Scientist: The target is a DUF5082 domain-containing protein from Bacillus, and the design is a 64-residue minibinder.

Target sequence: MIGSILGETLALDIMKVDLSMKKEFLAELKACRKELQKDKTEFSESKKTITEPKLSSHTWQGSLTDSFDRIRGIMKTAYNEIDGKQLSDVLSKIDERIKSFQEDIHSLSQKVRSLEKKIENTKRETRSK

Starting design: MKKLLKIIAKISSNNKESKKRFKRFKKVDKLLGGDLSEEELIALAALYFPFNKDVLEEILSSFA

Computed backbone of the complex, before any changes:
Amino acid sequence: MIGSILGETLALDIMKVDLSMKKEFLAELKACRKELQKDKTEFSESKKTITEPKLSSHTWQGSLTDSFDRIRGIMKTAYNEIDGKQLSDVLSKIDERIKSFQEDIHSLSQKVRSLEKKIENTKRETRSK
Amino acid sequence: MKKLLKIIAKISSNNKESKKRFKRFKKVDKLLGGDLSEEELIALAALYFPFNKDVLEEILSSFA
């Protein structure tokens, strides 16, 4: 009985460490998500500065305007793809991992509680007094 | 992809804000366990090292 309590107490300690580490990692994921969303918003503002600045009126007008308009179009397409798809996909992957960790933490918390009850019941049975 | 990381490191060296952004970039990659595609890594790099006019012109001139 005492050997069983020692083994279960060790397993409980390992599970509590695992739970604590998962909670810390989840906190990091949430913070990262928040910072990334903020950074993506700033990228959208920078996109406007790079893709929408009017070329100077007559200084840029003339034979070079067609070449710069084509280059601007290529840049706008690239920035729209980055902002509209690729960064959104990164945020979605972070959200999926947040959800996965929340589910793992919930499951592990239930296992920790169950083992705590089992150990307490075992201790009461062995104390007889 | 290594070439892109080397270019980003070169651009970000000697700049405190750029070093801070490079740390954020690496942190996202670490937290996702390397589950980012090349395109997503490029987009994340562009996020933290936004292409200004001079950088975009240099990149575009390499295609000329």

How does the binder sit?

Colleague: Every structure and binding effect here is computed, not measured. The binder's second, third and fourth helices lie against a largely helical surface. Its Leu31, Leu32, Ala43 and Leu47 make nonpolar contacts. The target's Asp39 pairs with binder Arg24 and Tyr48, and the target's Lys93 with binder Glu40.

Scientist: What does the substitution E39D do?

Colleague: Predicted binding is essentially unchanged. In the binder's third helix, glutamate and the shorter aspartate both only graze target Gln86, so there seems little to lose. The start remains the working design, against which each mutant is made and judged.

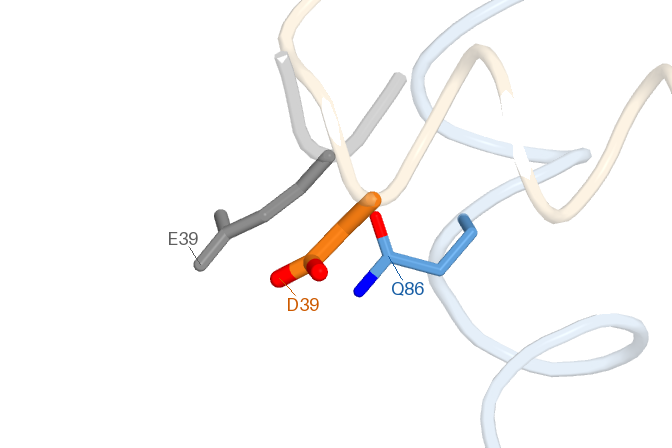
E39D beside target Gln86, with the old side chain gray, the new one orange and the target's residues blue. Dashes in these pictures mark polar contacts in a single prediction; the text goes by what most predictions agree on, which may be fewer bonds.

Scientist: And L32Q+N52W?

Colleague: That mutant ranks worse and is dropped. Binder Leu32, in the second helix, rests against target Lys93 and Ile94, while the binder's loop residue Asn52 has no lasting partner. Polar glutamine may spoil the packing, but the mutant cannot be placed reliably, and either substitution could be responsible.

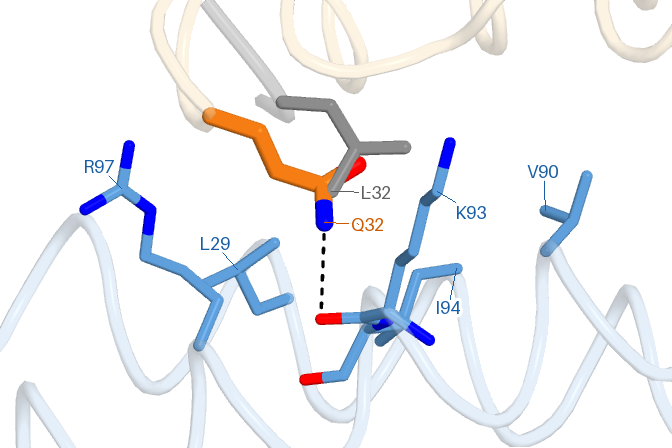
L32Q with target Leu29, Val90, Lys93, Ile94 and Arg97.

Scientist: What about L47E?

Colleague: Predicted affinity falls, so leucine stays. From the third helix, it lies against target Asp39, Phe43 and Leu87. The new pose is uncertain, but glutamate would plausibly bury a charge among nonpolar groups and beside another acid.

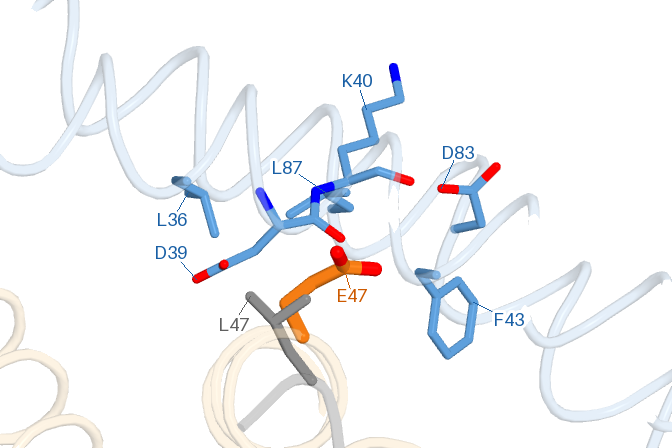
L47E with target residues including Asp39, Phe43 and Leu87.

Scientist: How does Y48F fare?

Colleague: It underperforms in silico and is set aside. Tyr48, in the binder's third helix, touches target Asp39 and hydrogen-bonds to it. Phenylalanine keeps the ring but lacks the hydroxyl, which suggests the bond matters, though no dependable pose confirms this.

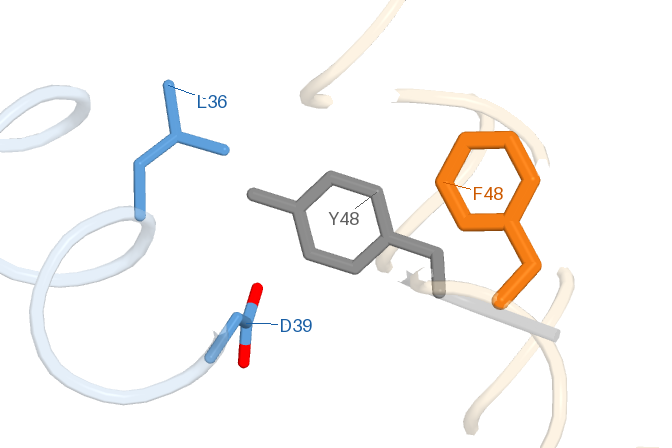
Y48F beside target Leu36 and Asp39.

Scientist: And L44M+L47Y, in the same helix?

Colleague: Predicted binding is weaker, and both leucines stay. Binder Leu44 only brushes target Leu36 and Leu87, whereas binder Leu47 is well engaged. A larger, hydroxyl-bearing ring may fit poorly beside target Phe43, but the geometry is unresolved and methionine may contribute.

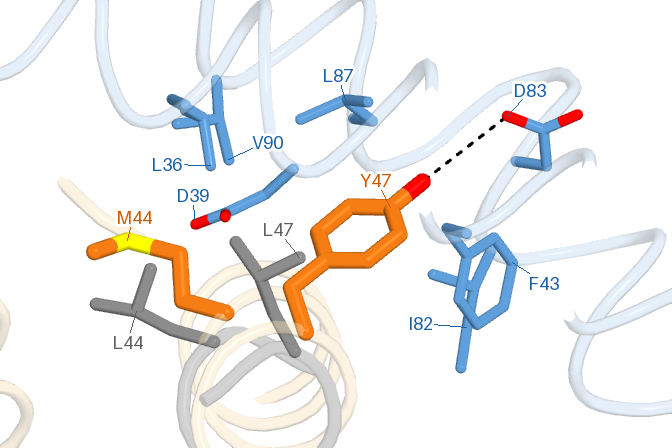
L44M+L47Y with target residues including Leu36, Asp39, Phe43 and Leu87.

Scientist: What happens with A43I?

Colleague: It is less likely to bind, by the model, and is discarded. This third-helix alanine tucks its methyl group against target Ile82, Gln86 and Leu87. No trustworthy pose emerges for isoleucine, whose branched side chain may hold the helices apart.

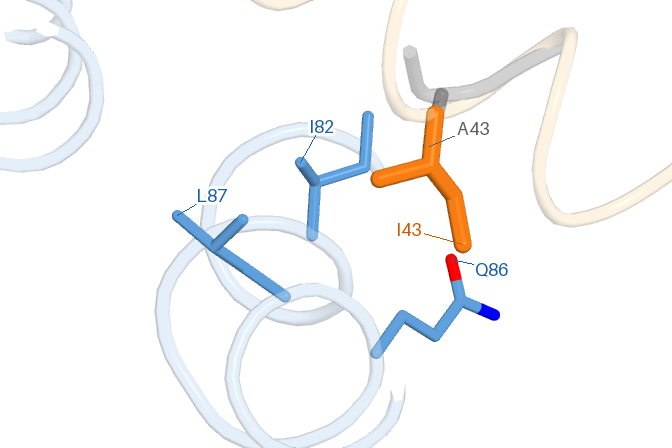
A43I with target Ile82, Gln86 and Leu87.

Scientist: And F51L?

Colleague: It ranks about the same, so the working design stands. Phenylalanine in this binder loop contacts target Tyr79, while leucine contacts target Met75. One nonpolar contact apparently replaces another.

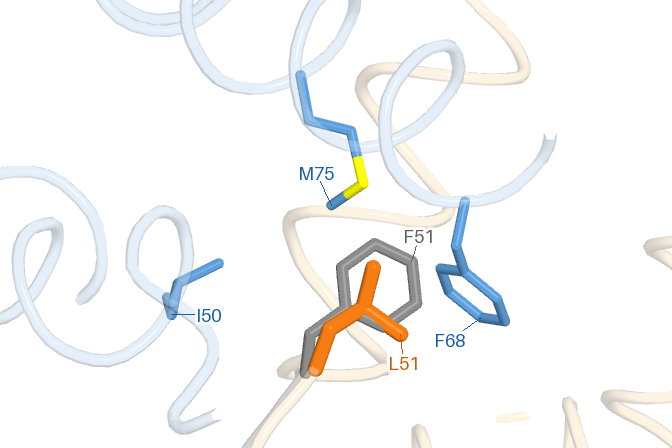
F51L with target Ile50, Phe68 and Met75, the old binder laid onto the new pose.

Scientist: What does K27R do?

Colleague: Predicted affinity rises sharply, and this becomes the working design. Lys27, in the binder's second helix, hardly reaches target Glu28, but arginine forms a salt bridge with target Glu35. Its longer reach and broad charged group probably suit that carboxylate. Binder Arg24, Ile59 and Phe63 also gain packing against target Glu35, Ile82 and Ala78, respectively.

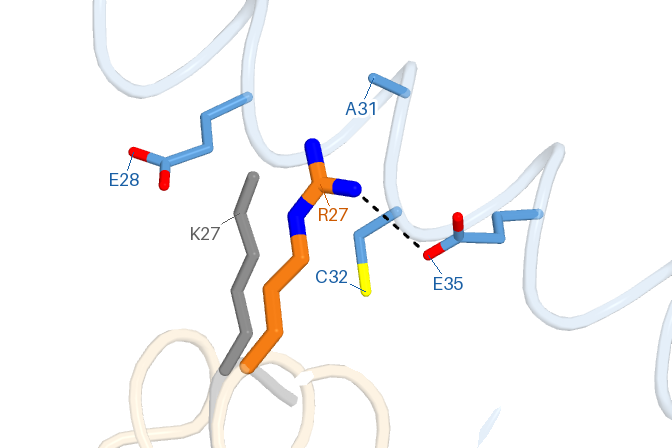
K27R with target Glu28, Ala31, Cys32 and Glu35.

Scientist: On that background, what about A43K?

Colleague: It ranks far worse, so alanine stays. The mutant has no reliable placement, but a long, charged side chain would likely crowd target Ile82, Gln86 and Leu87. As with isoleucine, the inference is that space is tight.

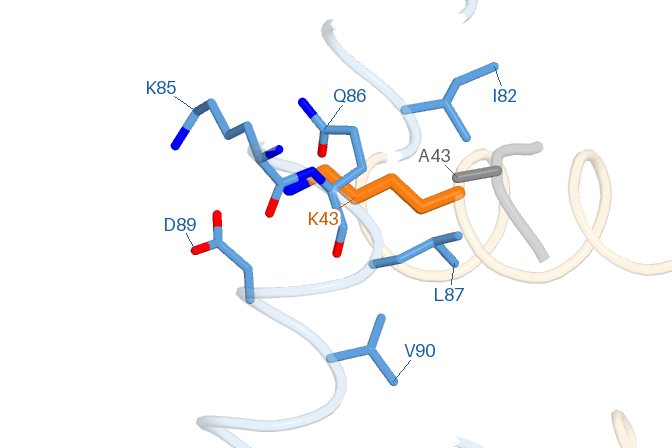
A43K laid onto the earlier design's pose, with target residues including Ile82, Gln86 and Leu87.

Scientist: And R27Y+E40K?

Colleague: Predicted binding is much weaker, and neither is kept. Tyrosine cannot replace arginine's salt bridge to target Glu35. Glu40, in the binder's third helix, lies near the like-charged target Asp89 but pairs with target Lys93, which lysine would repel. Either lost pairing could matter, and the resulting pose is unclear.

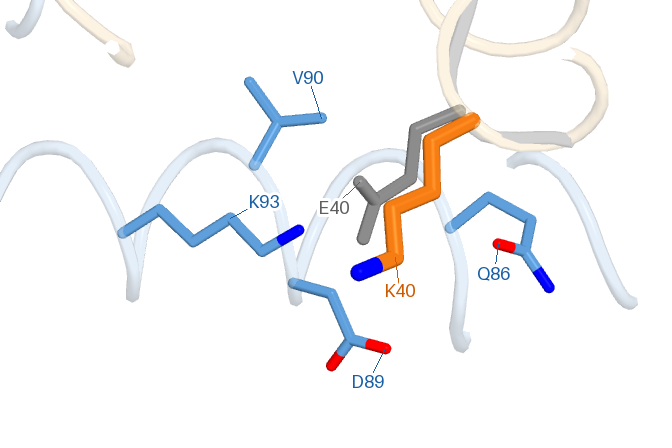
E40K laid onto the earlier design's pose, with target Gln86, Asp89, Val90 and Lys93.

Scientist: How about R24K+P50A?

Colleague: The pair outperforms the working design in silico, and both carry forward. In the second helix, binder Arg24 bridges target Glu35 and Asp39, while lysine here keeps only the latter. Neither proline nor alanine at loop position 50 holds a steady contact. Binder Glu39 and Ala46 gain packing on target Gln86 and Ile82, while binder Phe51 and Ile59 lose theirs on target Ile50 and Ile82. These mixed changes do not clearly explain the gain.

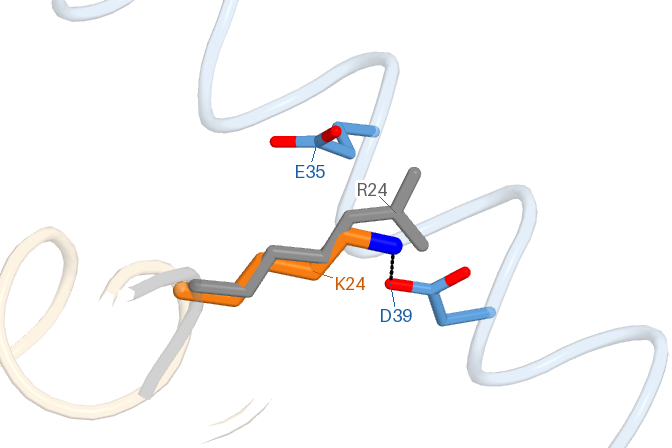
R24K beside target Glu35 and Asp39.

Scientist: What comes of A43L+L47W?

Colleague: Predicted affinity falls steeply, and the pair is dropped. Both enlarge third-helix side chains that already meet the target around its Leu87. Overcrowding would fit the earlier results, although there is no firm pose and the two effects cannot be separated.

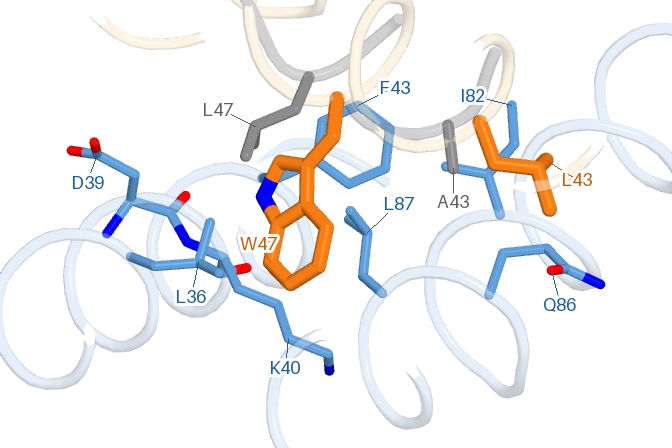
A43L+L47W laid onto the earlier design's pose, with target residues including Phe43, Ile82 and Leu87.

Scientist: And F63E?

Colleague: It is far less likely to bind, by the model, and is not kept. Phe63, in the binder's tail, covers target Ala78, Glu81 and Ile82. Glutamate finds no stable partner, perhaps because it lacks the nonpolar ring and is repelled by target Glu81. The pose shifts, and binder Leu32 loses its backbone hydrogen bond to target Arg97.

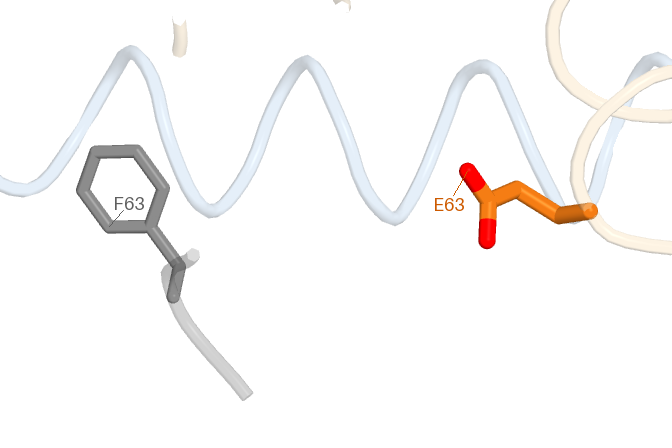
F63E with the old binder laid onto the new pose and no target residue close enough to draw.

Scientist: What about E39K+F63W?

Colleague: Predicted binding is stronger, making this the working design. Binder position 39 trades packing on target Gln86 for a salt bridge with target Glu81. Tryptophan keeps phenylalanine's contacts, adds target Gln86 and hydrogen-bonds to that same Glu81. A positive charge and a ring bearing a hydrogen-bond donor both seem suited to this acid, but neither can take sole credit. Binder Ala50 also now meets target Phe43.

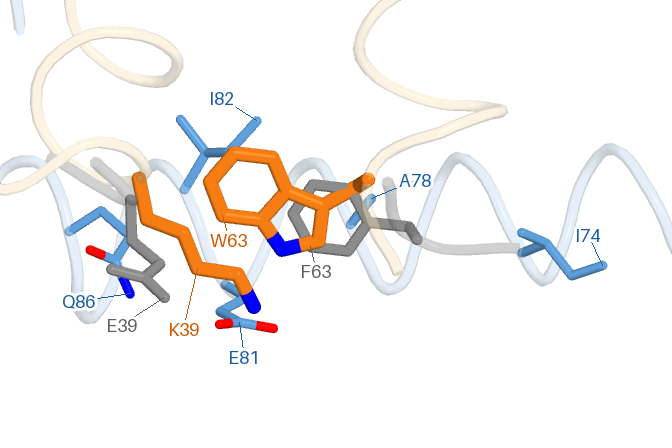
E39K+F63W with target Ile74, Ala78, Glu81, Ile82 and Gln86.

Scientist: And G33E+F51G, both in loops?

Colleague: The ranking holds about level, so neither is adopted. Binder Gly33 scarcely touches target Arg97, while glutamate lies against it and forms a salt bridge. Binder position 51 has no persistent contact before or after. The new bridge may merely repay the cost of taking its charges out of water.

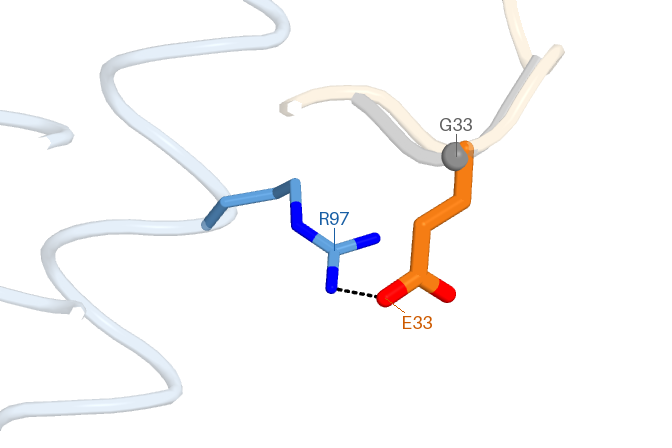
G33E beside target Arg97.

Scientist: What if the pair is G33E+E57K?

Colleague: Predicted affinity is about unchanged, and the working design stays. The bridge to target Arg97 appears again, but binder Leu32 loses its backbone bond to that residue. In the fourth helix, Glu57 pairs with target Lys54 and touches target Met75, and lysine does neither. Gains and losses may cancel.

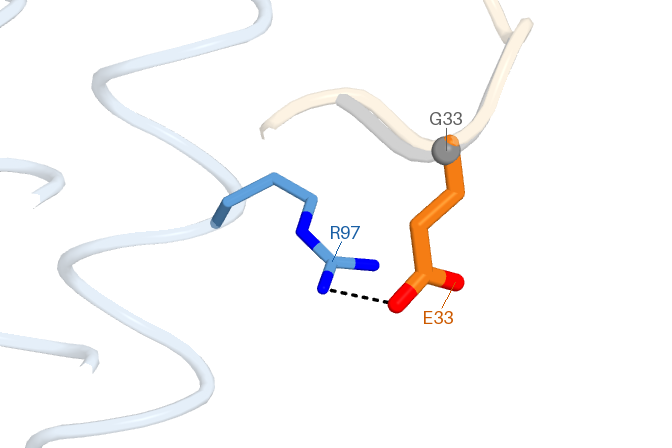
G33E with target Arg97.

Scientist: How does V28I+A64I do?

Colleague: It ranks worse and is set aside. Isoleucine at second-helix position 28 keeps valine's contact with target Cys32 and adds target Leu36. At the binder's end, isoleucine reaches target Ile74, where alanine has no regular partner. However, binder Lys24 loses the bridge to target Glu35 that it has in the working design, and binder Arg27 leaves target Cys32. The added bulk may disturb these neighbours.

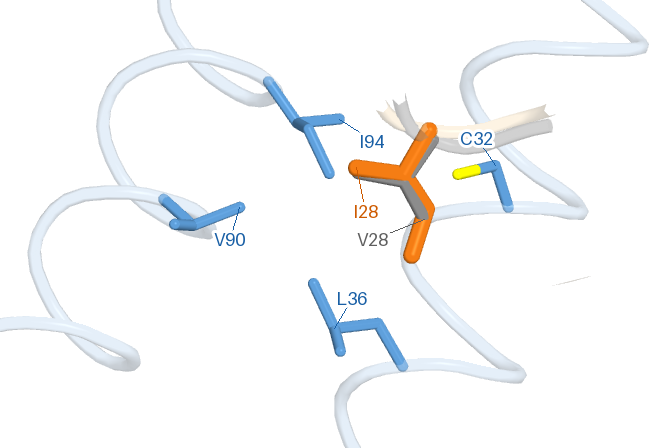
V28I with target Cys32, Leu36, Val90 and Ile94.

Scientist: And L47I+F51G?

Colleague: That mutant underperforms in silico and is dropped. Isoleucine exchanges leucine's contact with target Lys40 for target Leu36, while binder position 51 remains unengaged. Binder Arg27 gains a bridge to target Glu28, but binder Lys24 loses its bridge to target Asp39. Branching nearer the backbone may alter how the helix sits.

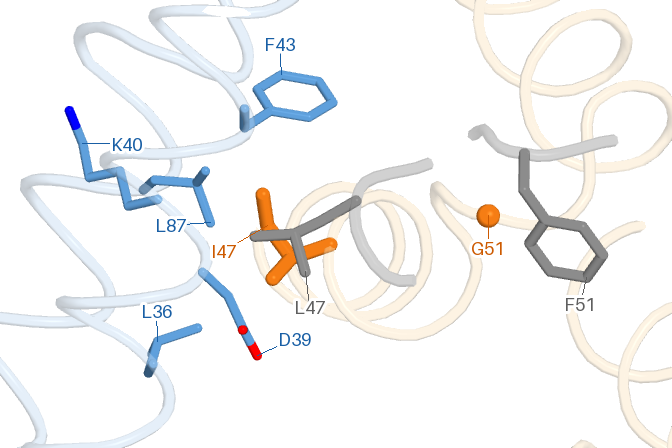
L47I+F51G with target Leu36, Asp39, Lys40, Phe43 and Leu87.

Scientist: What about L47I+E57K?

Colleague: Predicted binding weakens, so neither carries forward. Isoleucine again loses target Lys40, and lysine gives up the bridge to target Lys54. Target Asp39 loses its polar bonds to binder Lys24 and Tyr48. Since F51G and E57K each appear in a neutral pair, suspicion falls on L47I, though it is never tested alone.

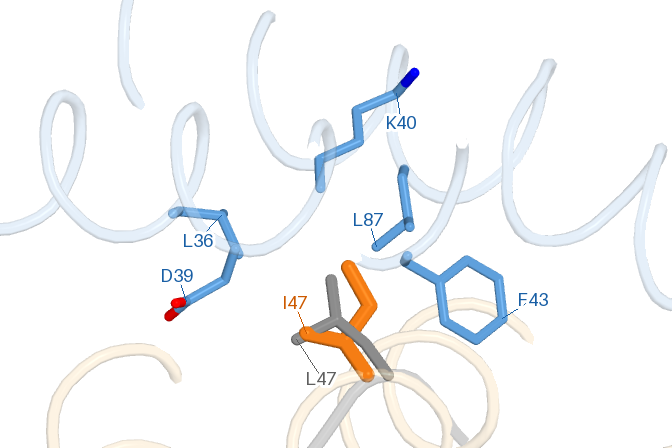
L47I with target Leu36, Asp39, Lys40, Phe43 and Leu87.

Scientist: Which design is best overall?

Colleague: The one carrying R24K+K27R+E39K+P50A+F63W. It ranks far better than the start, and its interface is predicted with confidence.

Final design: MKKLLKIIAKISSNNKESKKRFKKFKRVDKLLGGDLSEKELIALAALYFAFNKDVLEEILSSWA

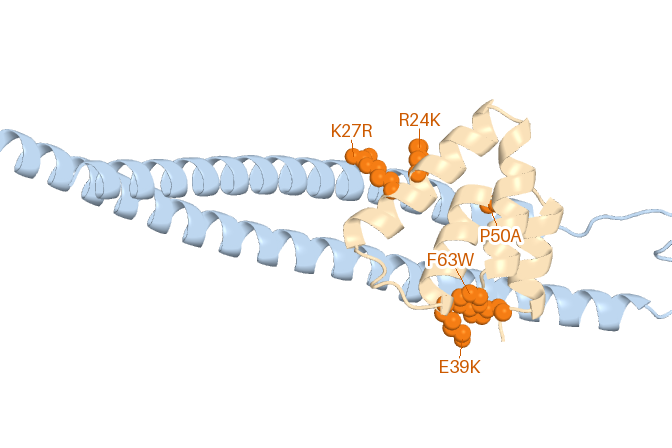
The final complex, with the target pale blue, the binder pale orange and side chains that differ from the start as orange spheres.

Scientist: So what does this target want from a binder?

Colleague: The predictions favor positive side chains facing the target's acids. Binder Arg27 against target Glu35 is the clearest case, with binder Lys24 reaching target Glu35 and Asp39. Around target Glu81, they favor binder Lys39 together with Trp63, whose ring also covers target Ala78 and Ile82.

In the binder's third helix, they favor a small alanine at 43, leucine at 47 and a tyrosine at 48 that can hydrogen-bond to target Asp39. Binder Leu31, Leu32 and Leu60 supply further packing, and binder Glu40 pairs with target Lys93, though none is tested on its own.

They disfavor bulk at binder position 43, an acid at 47 or 63, loss of the hydroxyl at 48, and probably any reshaping of Leu47. Loop positions 33 and 51 look more tolerant. An added contact does not by itself mean stronger predicted binding, especially when existing salt bridges are lost along with it.